# Reading a nanobody interface with Fkbp12

Target, the arthropod peptidyl-prolyl cis-trans isomerase Fkbp12: MGVQVVPIAPGDGSTYPKNGQKVTVHYTGTLDDGTKFDSSRDRNKPFKFTIGKGEVIRGWDEGVAQLSVGQRAKLICSPDYAYGSRGHPGVIPPNSTLTFDVELLKVE

Starting nanobody: QLQLVESGGGLVQAGGSMRLSCAASGSDDFDVVGWHRQAPGKQRELVAAIGRDRTYYDDSVKGRFTISRDNTKNTVYLQMNSLKVEDTAVYYCARLDVMLLGLDYWGQGTQVTVSS

The two are predicted to dock like this:
């Protein structure tokens, strides 16, 4: 299982992202030791991307697609659904499992 | 949008030192800058990177190169010491986004030539 979706708070249960749509989220990303490596909430600026296009790690393309608007959930991404054996030099060590606390704010 | 300008390259004798600069404008959400190099006939390779709390160095340059950042000038530096002929390459500065994959803003590159 490459991405595990653990619900935190429900969404509308009906509006789900489709490939090619722009999605707006807030997120906080943590390493396995609990270290925060990034957060849109700390910047007070929601993050936008086009889902299903490989603009983000595979765990997000597949995991955020399972959320409805308003939903908050943890996405637990295995390394092969995140940054793999390379990691992200300067930020993410090699072979890291990443946990993202994601809230889906908007789909357009 | 993010724009990157490299400077500081040139010709240097083996054993010498050189400092490259990468000035960035328009960055508000991106915090990782990488120096890459491309030698003739080789693929572009990451040499060093600097994020908010971490740095990365390729094994071939550890102990010789130092990446640093001046956030007040929005500039990243690569100090290259004990240069070797195999360090000869075009050096590129790139902004590497943590969350957006494949979003690379590259400068035009600066040539570093190390003579024996």
């Amino acid at each position: 299982m490459g991405v595990q979706v653990v619900p935190i708070a429900p969404g509308d249960g009906s509006t789900y992202p489709k490939n090619g749509q722009k999605v707006t989220v807030h997120y906080t990303g943590t390493l396995d030791d609990g270290t925060k490596f990034d957060s849109s909430r700390d910047r007070n600026k929601p993050f936008k991307f086009t889902i299903g296009k490989g603009e983000v790690i595979r765990g997000w393309d597949e995991g955020v697609a399972q959320l409805s608007v308003g939903q908050r959930a943890k996405l637990i991404c295995s390394p092969d659904y995140a940054y793999g054996s390379r990691g992200h030099p300067g930020v993410i060590p090699p072979n890291s499992t990443l946990t993202f606390d994601v809230e889906l704010l908007k789909v357009e | 949008q993010l724009q990157l300008v490299e400077s500081g390259g040139g010709l240097v004798q083996a054993g010498g030192s050189m400092r490259l600069s990468c000035a960035a404008s328009g960055s508000d959400d991106f915090d990782v800058v990488g120096w890459h190099r491309q030698a003739p006939g080789k693929q572009r390779e990451l040499v060093a990177a600097i994020g908010r709390d971490r740095t990365y160095y390729d094994d071939s340059v550890k102990g010789r190169f130092t990446i640093s950042r001046d956030n007040t000038k929005n500039t990243v530096y690569l100090q290259m010491n004990s240069l070797k002929v195999e360090d000869t390459a075009v050096y590129y500065c790139a902004r590497l986004d943590v969350m957006l994959l494949g979003l690379d803003y590259w400068g035009q590159g600066t040539q570093v030539t190390v003579s024996s």

The site is an aromatic pocket formed by target Tyr27, Phe47, Trp60 and Phe100. The nanobody's CDR3 places Met99 inside it, CDR2 meets the target's Pro89 loop, and acidic CDR1 residues face target Arg43 and Lys45.

All structures and effects on binding are computed, not measured. Numbering runs sequentially along each chain, and residues belong to the binder unless assigned to the target. Each variant is made from the incumbent, the best design so far, and replaces it only by improving on it.

## CDR3 and the pocket

Is the Arg54Gly, Leu96Arg, Leu101Pro variant going to bind the target worse?

Prediction: Yes, worse, with no reliable pose. Arg54 originally hydrogen-bonds to the backbone of target Val91, and Leu101 pairs backbones with target Glu55. Glycine lacks a side chain and proline an amide hydrogen, so either could be responsible.

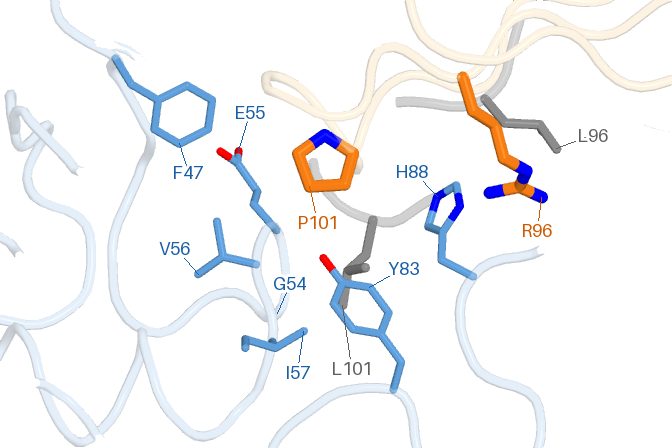
Leu101Pro and Leu96Arg, overlaid on the earlier pose near target Glu55 and His88, with old side chains gray, new ones orange and target residues blue. These views use one predicted model apiece and draw its polar contacts as dashes; a bond that most other predictions lack is treated as absent in the text.

Would you keep the Leu96Met, Met99Glu, Leu100Ser variant or drop it?

Prediction: Drop it; binding suffers. No dependable complex emerges. Replacing pocket-filling Met99 with a carboxylate probably buries a charge, although that substitution is not tested alone.

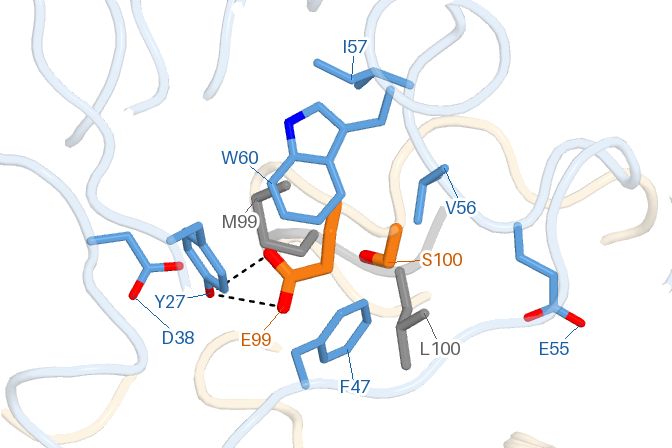
Met99Glu and Leu100Ser near target Tyr27, Phe47 and Trp60.

Is Val98Trp likely to make the binder stickier?

Prediction: No, likely less sticky. Valine fits against target Phe37 and Val91 while its backbone bonds to target Tyr83. With tryptophan the placement becomes uncertain, suggesting too little room for the large ring.

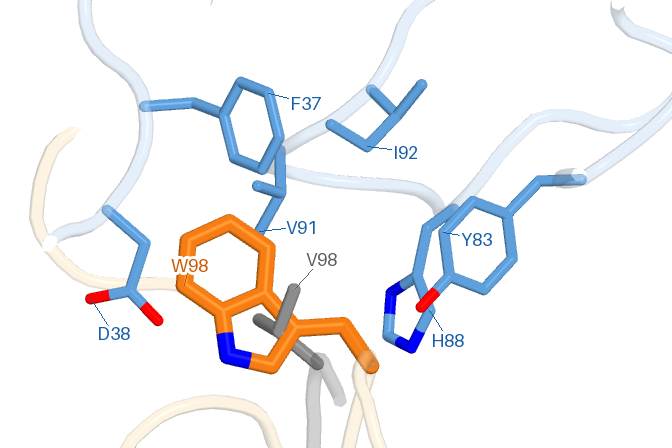
Val98Trp among target Phe37, Tyr83 and Val91.

Is Leu100Arg favourable or unfavourable for binding?

Prediction: Neither; it looks neutral. Arginine keeps leucine's contact with target Phe47, adding a hydrogen bond to target Lys48's backbone and a salt bridge with target Glu55. Asp28 and Asp29 each lose a salt bridge, perhaps offsetting this.

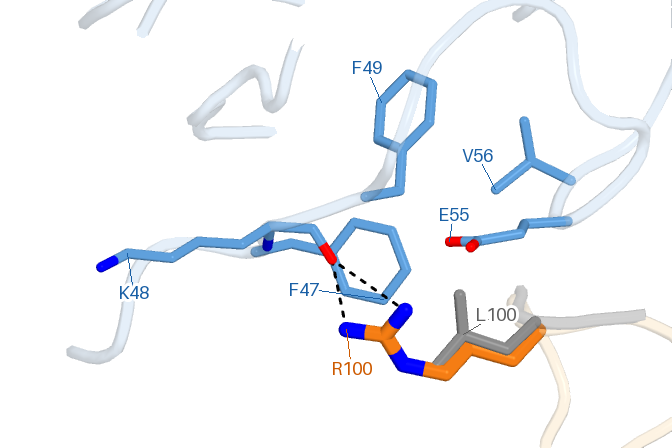
Leu100Arg beside target Phe47, Lys48 and Glu55.

## The pocket's rim

Should the Ala49Phe, Tyr56Thr, Asp97Leu variant be considered a downgrade from the incumbent?

Prediction: Yes, a downgrade, without a clear binding mode. Ala49 and Tyr56 both rest against target Pro89 in the incumbent. Enlarging one and shrinking the other may spoil that fit, though Asp97Leu could contribute.

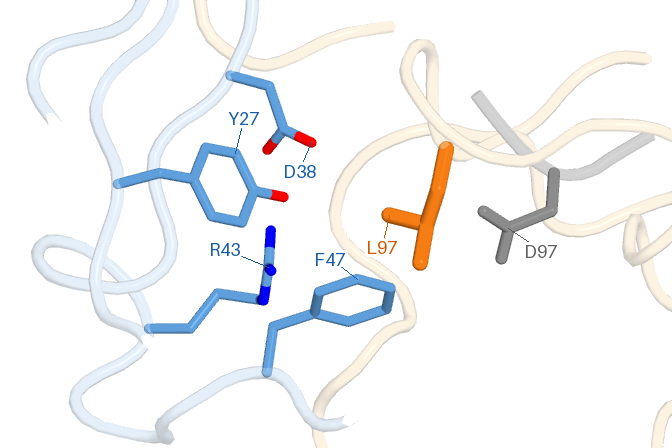
Asp97Leu near target Asp38, Arg43 and Phe47.

Will the Asp28Gln, Val32Thr, Met99Trp variant bind worse?

Prediction: Yes, worse. Its position on the target is unresolved. Tryptophan may overfill the pocket, but the variant also removes the charge that pairs with target Lys45 and makes a contact with target Val91 more polar.

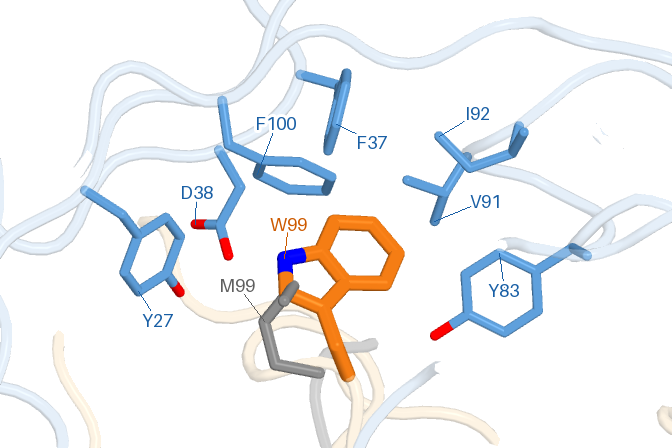
Met99Trp near target Tyr27, Phe37 and Phe100.

Would you keep or drop the Asp28Gly, Asp97Ser, Leu100Asn variant?

Prediction: Either way; binding doesn't shift, so the incumbent stays. Ser97 retains the backbone hydrogen bond to target His88, and Asn100 still lies against target Phe47. Losing Asp28's salt bridge appears tolerable here.

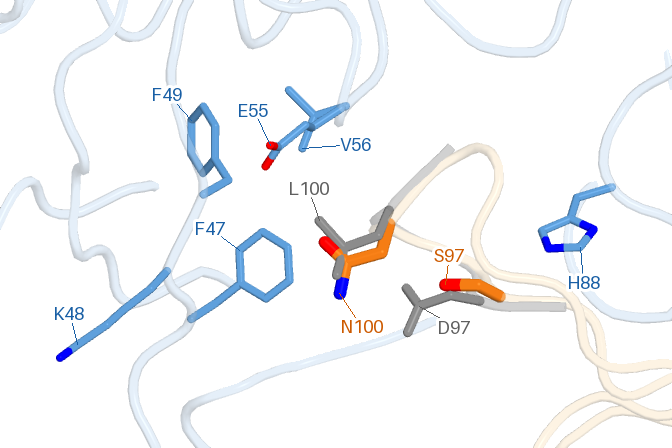
Leu100Asn and Asp97Ser with target Phe47 and His88.

Is Asp29Gly likely to make the binder stickier?

Prediction: No, likely unchanged. Its salt bridges with target Arg43 and Lys45 disappear, while Arg54 gains one with target Asp33. The old pairs may be worth little, or the new one may compensate.

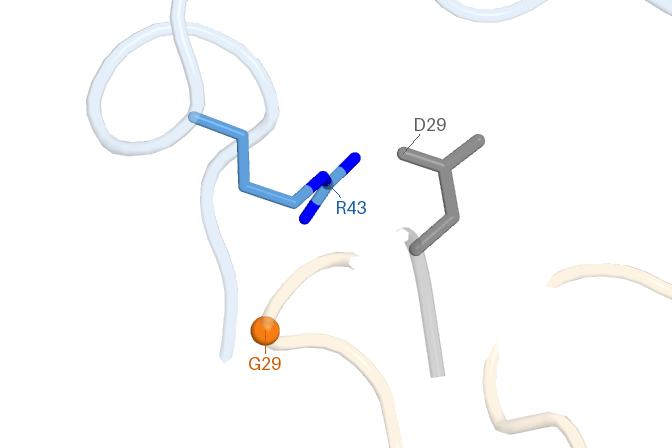
Asp29Gly near target Arg43, with the old binder overlaid on the new pose.

Are Arg54Lys, Tyr56Phe and Asp97Arg together favourable or unfavourable?

Prediction: Unfavourable, and no trustworthy pose is found. The first two are conservative substitutions along the target's Pro89 loop. The third reverses a charge and might repel target Arg43, but the effects cannot be separated.

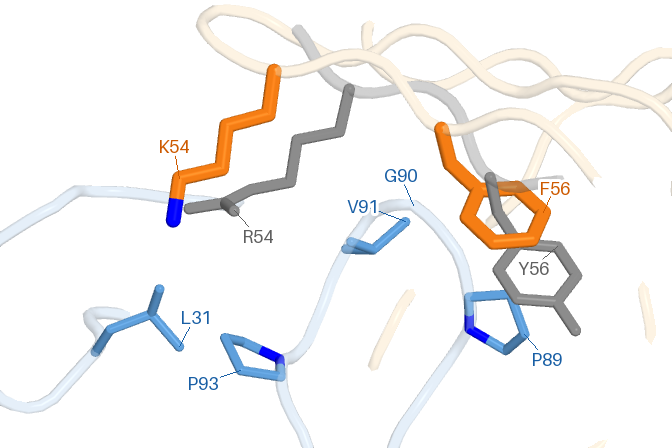
Arg54Lys and Tyr56Phe beside target Pro89, Gly90 and Val91.

Should the Phe30Tyr variant be considered a downgrade?

Prediction: No, a large upgrade, and it becomes the incumbent. Phenylalanine has no stable target contact, whereas tyrosine lies against target Lys36, Phe37, Asp38 and Asp42 and hydrogen-bonds to the last. The added hydroxyl plausibly anchors the ring on this partly polar rim. Gly51 also gains a backbone bond with target Gly90, and Asp28 switches from target Lys45 to target Arg43.

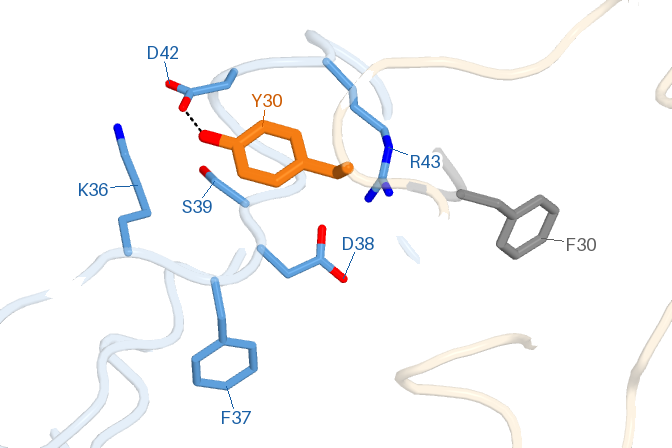
Phe30Tyr near target Phe37, Asp38 and Asp42, with the old binder overlaid on the new pose.

## Across the CDR2 and CDR3 surface

Is the Gly51Leu, Arg52Trp, Leu101Asp variant going to bind worse?

Prediction: Yes, far worse, with no convincing placement. All three original residues hydrogen-bond to the target's backbone. Added bulk may crowd CDR2, while aspartate seems ill suited to leucine's place against target Val56 and Ile57.

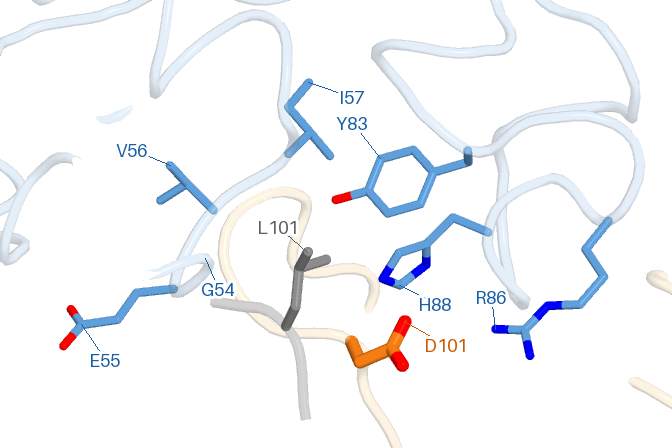
Leu101Asp beside target Glu55, Val56 and Ile57.

Would you keep or drop the Ile50Gln, Tyr56Leu, Met99Leu variant?

Prediction: Drop it; binding suffers badly. The complex cannot be modelled reliably. Ile50 only grazes target Gly90, so losing the ring against target Pro89 or reshaping the pocket residue may matter more, though neither is isolated.

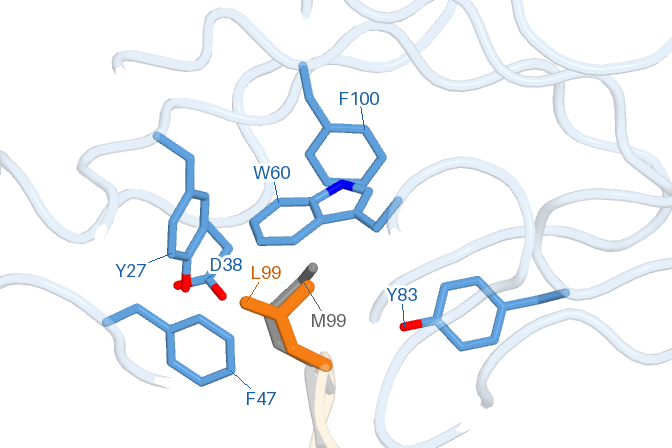
Met99Leu among target Tyr27, Phe47, Trp60 and Phe100.

Are Leu96His, Asp97Glu and Leu100Arg likely to make the binder stickier?

Prediction: Yes, likely stickier, and all three carry forward. His96 still brushes target His88, and Glu97 preserves the backbone bond to it. Arg100 adds a bond to target Lys48's backbone, but that substitution is neutral alone in the starting design, so the contacts do not clearly explain the gain.

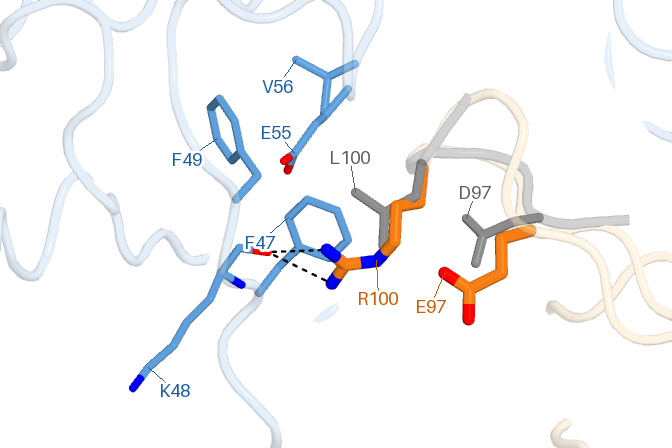
Leu100Arg and Asp97Glu with target Phe47, Lys48 and Glu55.

Is Asp104Asn favourable or unfavourable?

Prediction: Neither; it looks neutral and is set aside. Neither side chain holds a target contact. Elsewhere, Met99 reaches target Ile57 and Glu97 loses its bond to target His88.

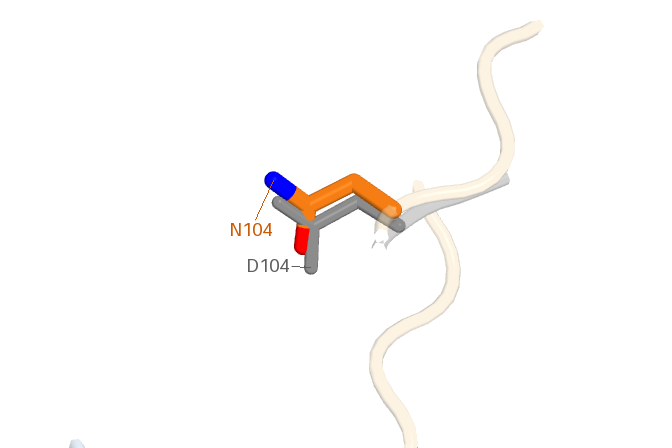
Asp104Asn, with no target residue close enough to draw.

Is the Asp53Val, Glu97Asp, Arg100Leu variant a downgrade from the incumbent?

Prediction: Yes, a steep downgrade. Position 53 loosens from target Thr35, and position 100 loses its bond to target Lys48. Tyr30 also comes away from target Phe37 and Asp38, suggesting a wider disturbance of the rim.

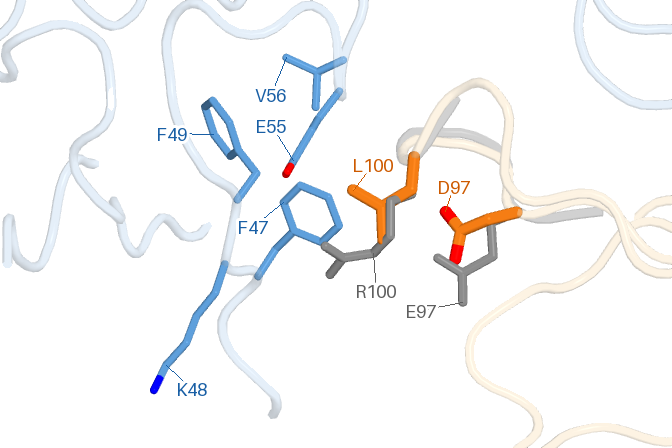
Arg100Leu and Glu97Asp with target Phe47, Lys48 and Glu55.

Will a variant with only Arg100Leu bind worse?

Prediction: No, about equally, so Arg100 stays. Leucine gives up the bond to target Lys48 but still covers target Phe47. This suggests that the preceding loss depends on Asp53Val, Glu97Asp or the combination.

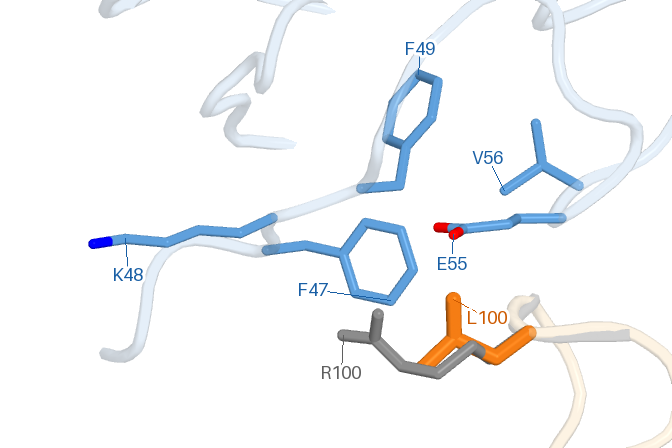
Arg100Leu beside target Phe47 and Lys48.

Would you keep or drop the Ala49Ser, Asp53Arg, Glu97Gln variant?

Prediction: Drop it; binding suffers. Ser49 trades packing against target Pro89 for a hydrogen bond to its backbone. Arg53 only skims target Thr35, and Gln97 loses the bond to target His88. The new polar contact apparently fails to repay these losses.

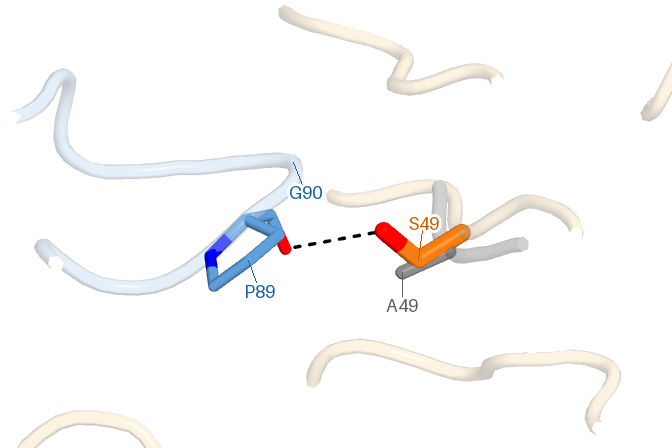
Ala49Ser beside target Pro89 and Gly90.

## In and around the aromatic pocket

Are Ile50Gly, Arg52Gln and Val98Thr likely to make the binder stickier?

Prediction: No, likely far less sticky. Thr98 keeps its backbone bond to target Tyr83 but exchanges target Val91 for target Asp38. Tyr30 loses part of its packing, and Asp31 approaches the like-charged target Asp38. Either rearrangement could be costly, but no single substitution can be blamed.

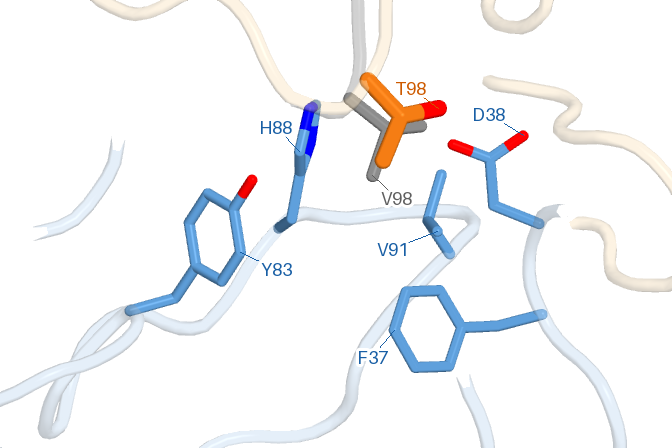
Val98Thr among target Phe37, Asp38, Tyr83 and Val91.

Are Asp29Glu, Met99Ile and Asp104Asn together favourable or unfavourable?

Prediction: Favourable, and all three are kept. Ile99 touches the same pocket aromatics as methionine, while positions 29 and 104 hold no lasting contact. Asp31 gains a salt bridge with target Arg43, and Arg52 a bond to target Lys36's backbone. The less flexible isoleucine may cost less to immobilise, but its contribution is not isolated.

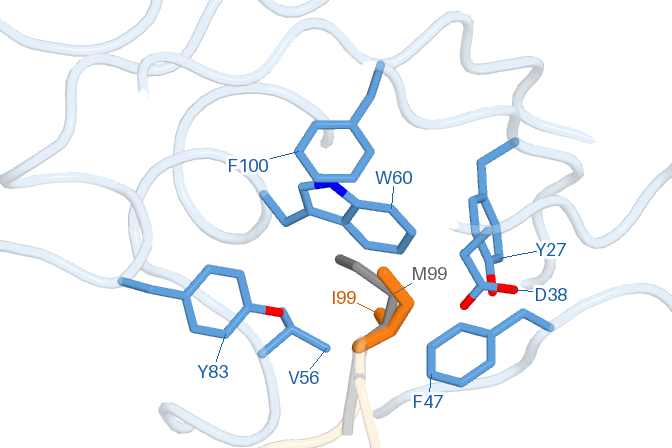
Met99Ile among target Tyr27, Phe47, Trp60 and Phe100.

## The whole interface

The best design carries Asp29Glu, Phe30Tyr, Leu96His, Asp97Glu, Met99Ile, Leu100Arg and Asp104Asn. Its interface is confidently modelled, and it is predicted to bind far better than the starting nanobody.

Final sequence: QLQLVESGGGLVQAGGSMRLSCAASGSDEYDVVGWHRQAPGKQRELVAAIGRDRTYYDDSVKGRFTISRDNTKNTVYLQMNSLKVEDTAVYYCARHEVIRLGLNYWGQGTQVTVSS

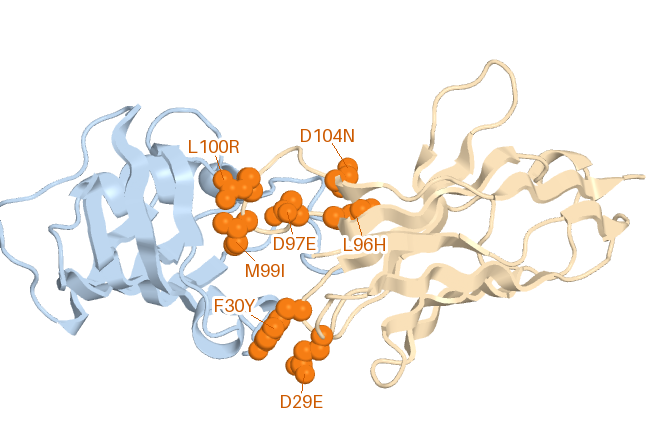
The final complex, with the target pale blue, the binder pale orange and substituted side chains as orange spheres.

The predictions favour a hydrophobic CDR3 tip: compact Val98 against target Phe37, isoleucine or methionine at 99 in the pocket, and Leu101 against target Val56 and Ile57. Backbone hydrogen bonds from positions 97, 98 and 101 brace this tip. Position 100 is more permissive, covering target Phe47 with arginine or leucine.

On the rim, the clearest preference is for tyrosine at 30, combining ring packing with a hydrogen bond to target Asp42. The favoured designs also retain small Ala49 and Gly51, along with Arg54 and Tyr56, at the target's Pro89 loop, and Asp53 against target Thr35.

The predictions argue against tryptophan at 98. Less directly, because these come only in combinations, they discourage acidic residues at 99 or 101, tryptophan or leucine at 99, proline at 101, and bulk at 49 or 51. Individual peripheral salt bridges appear to matter less than a well-fitted pocket and an anchored rim.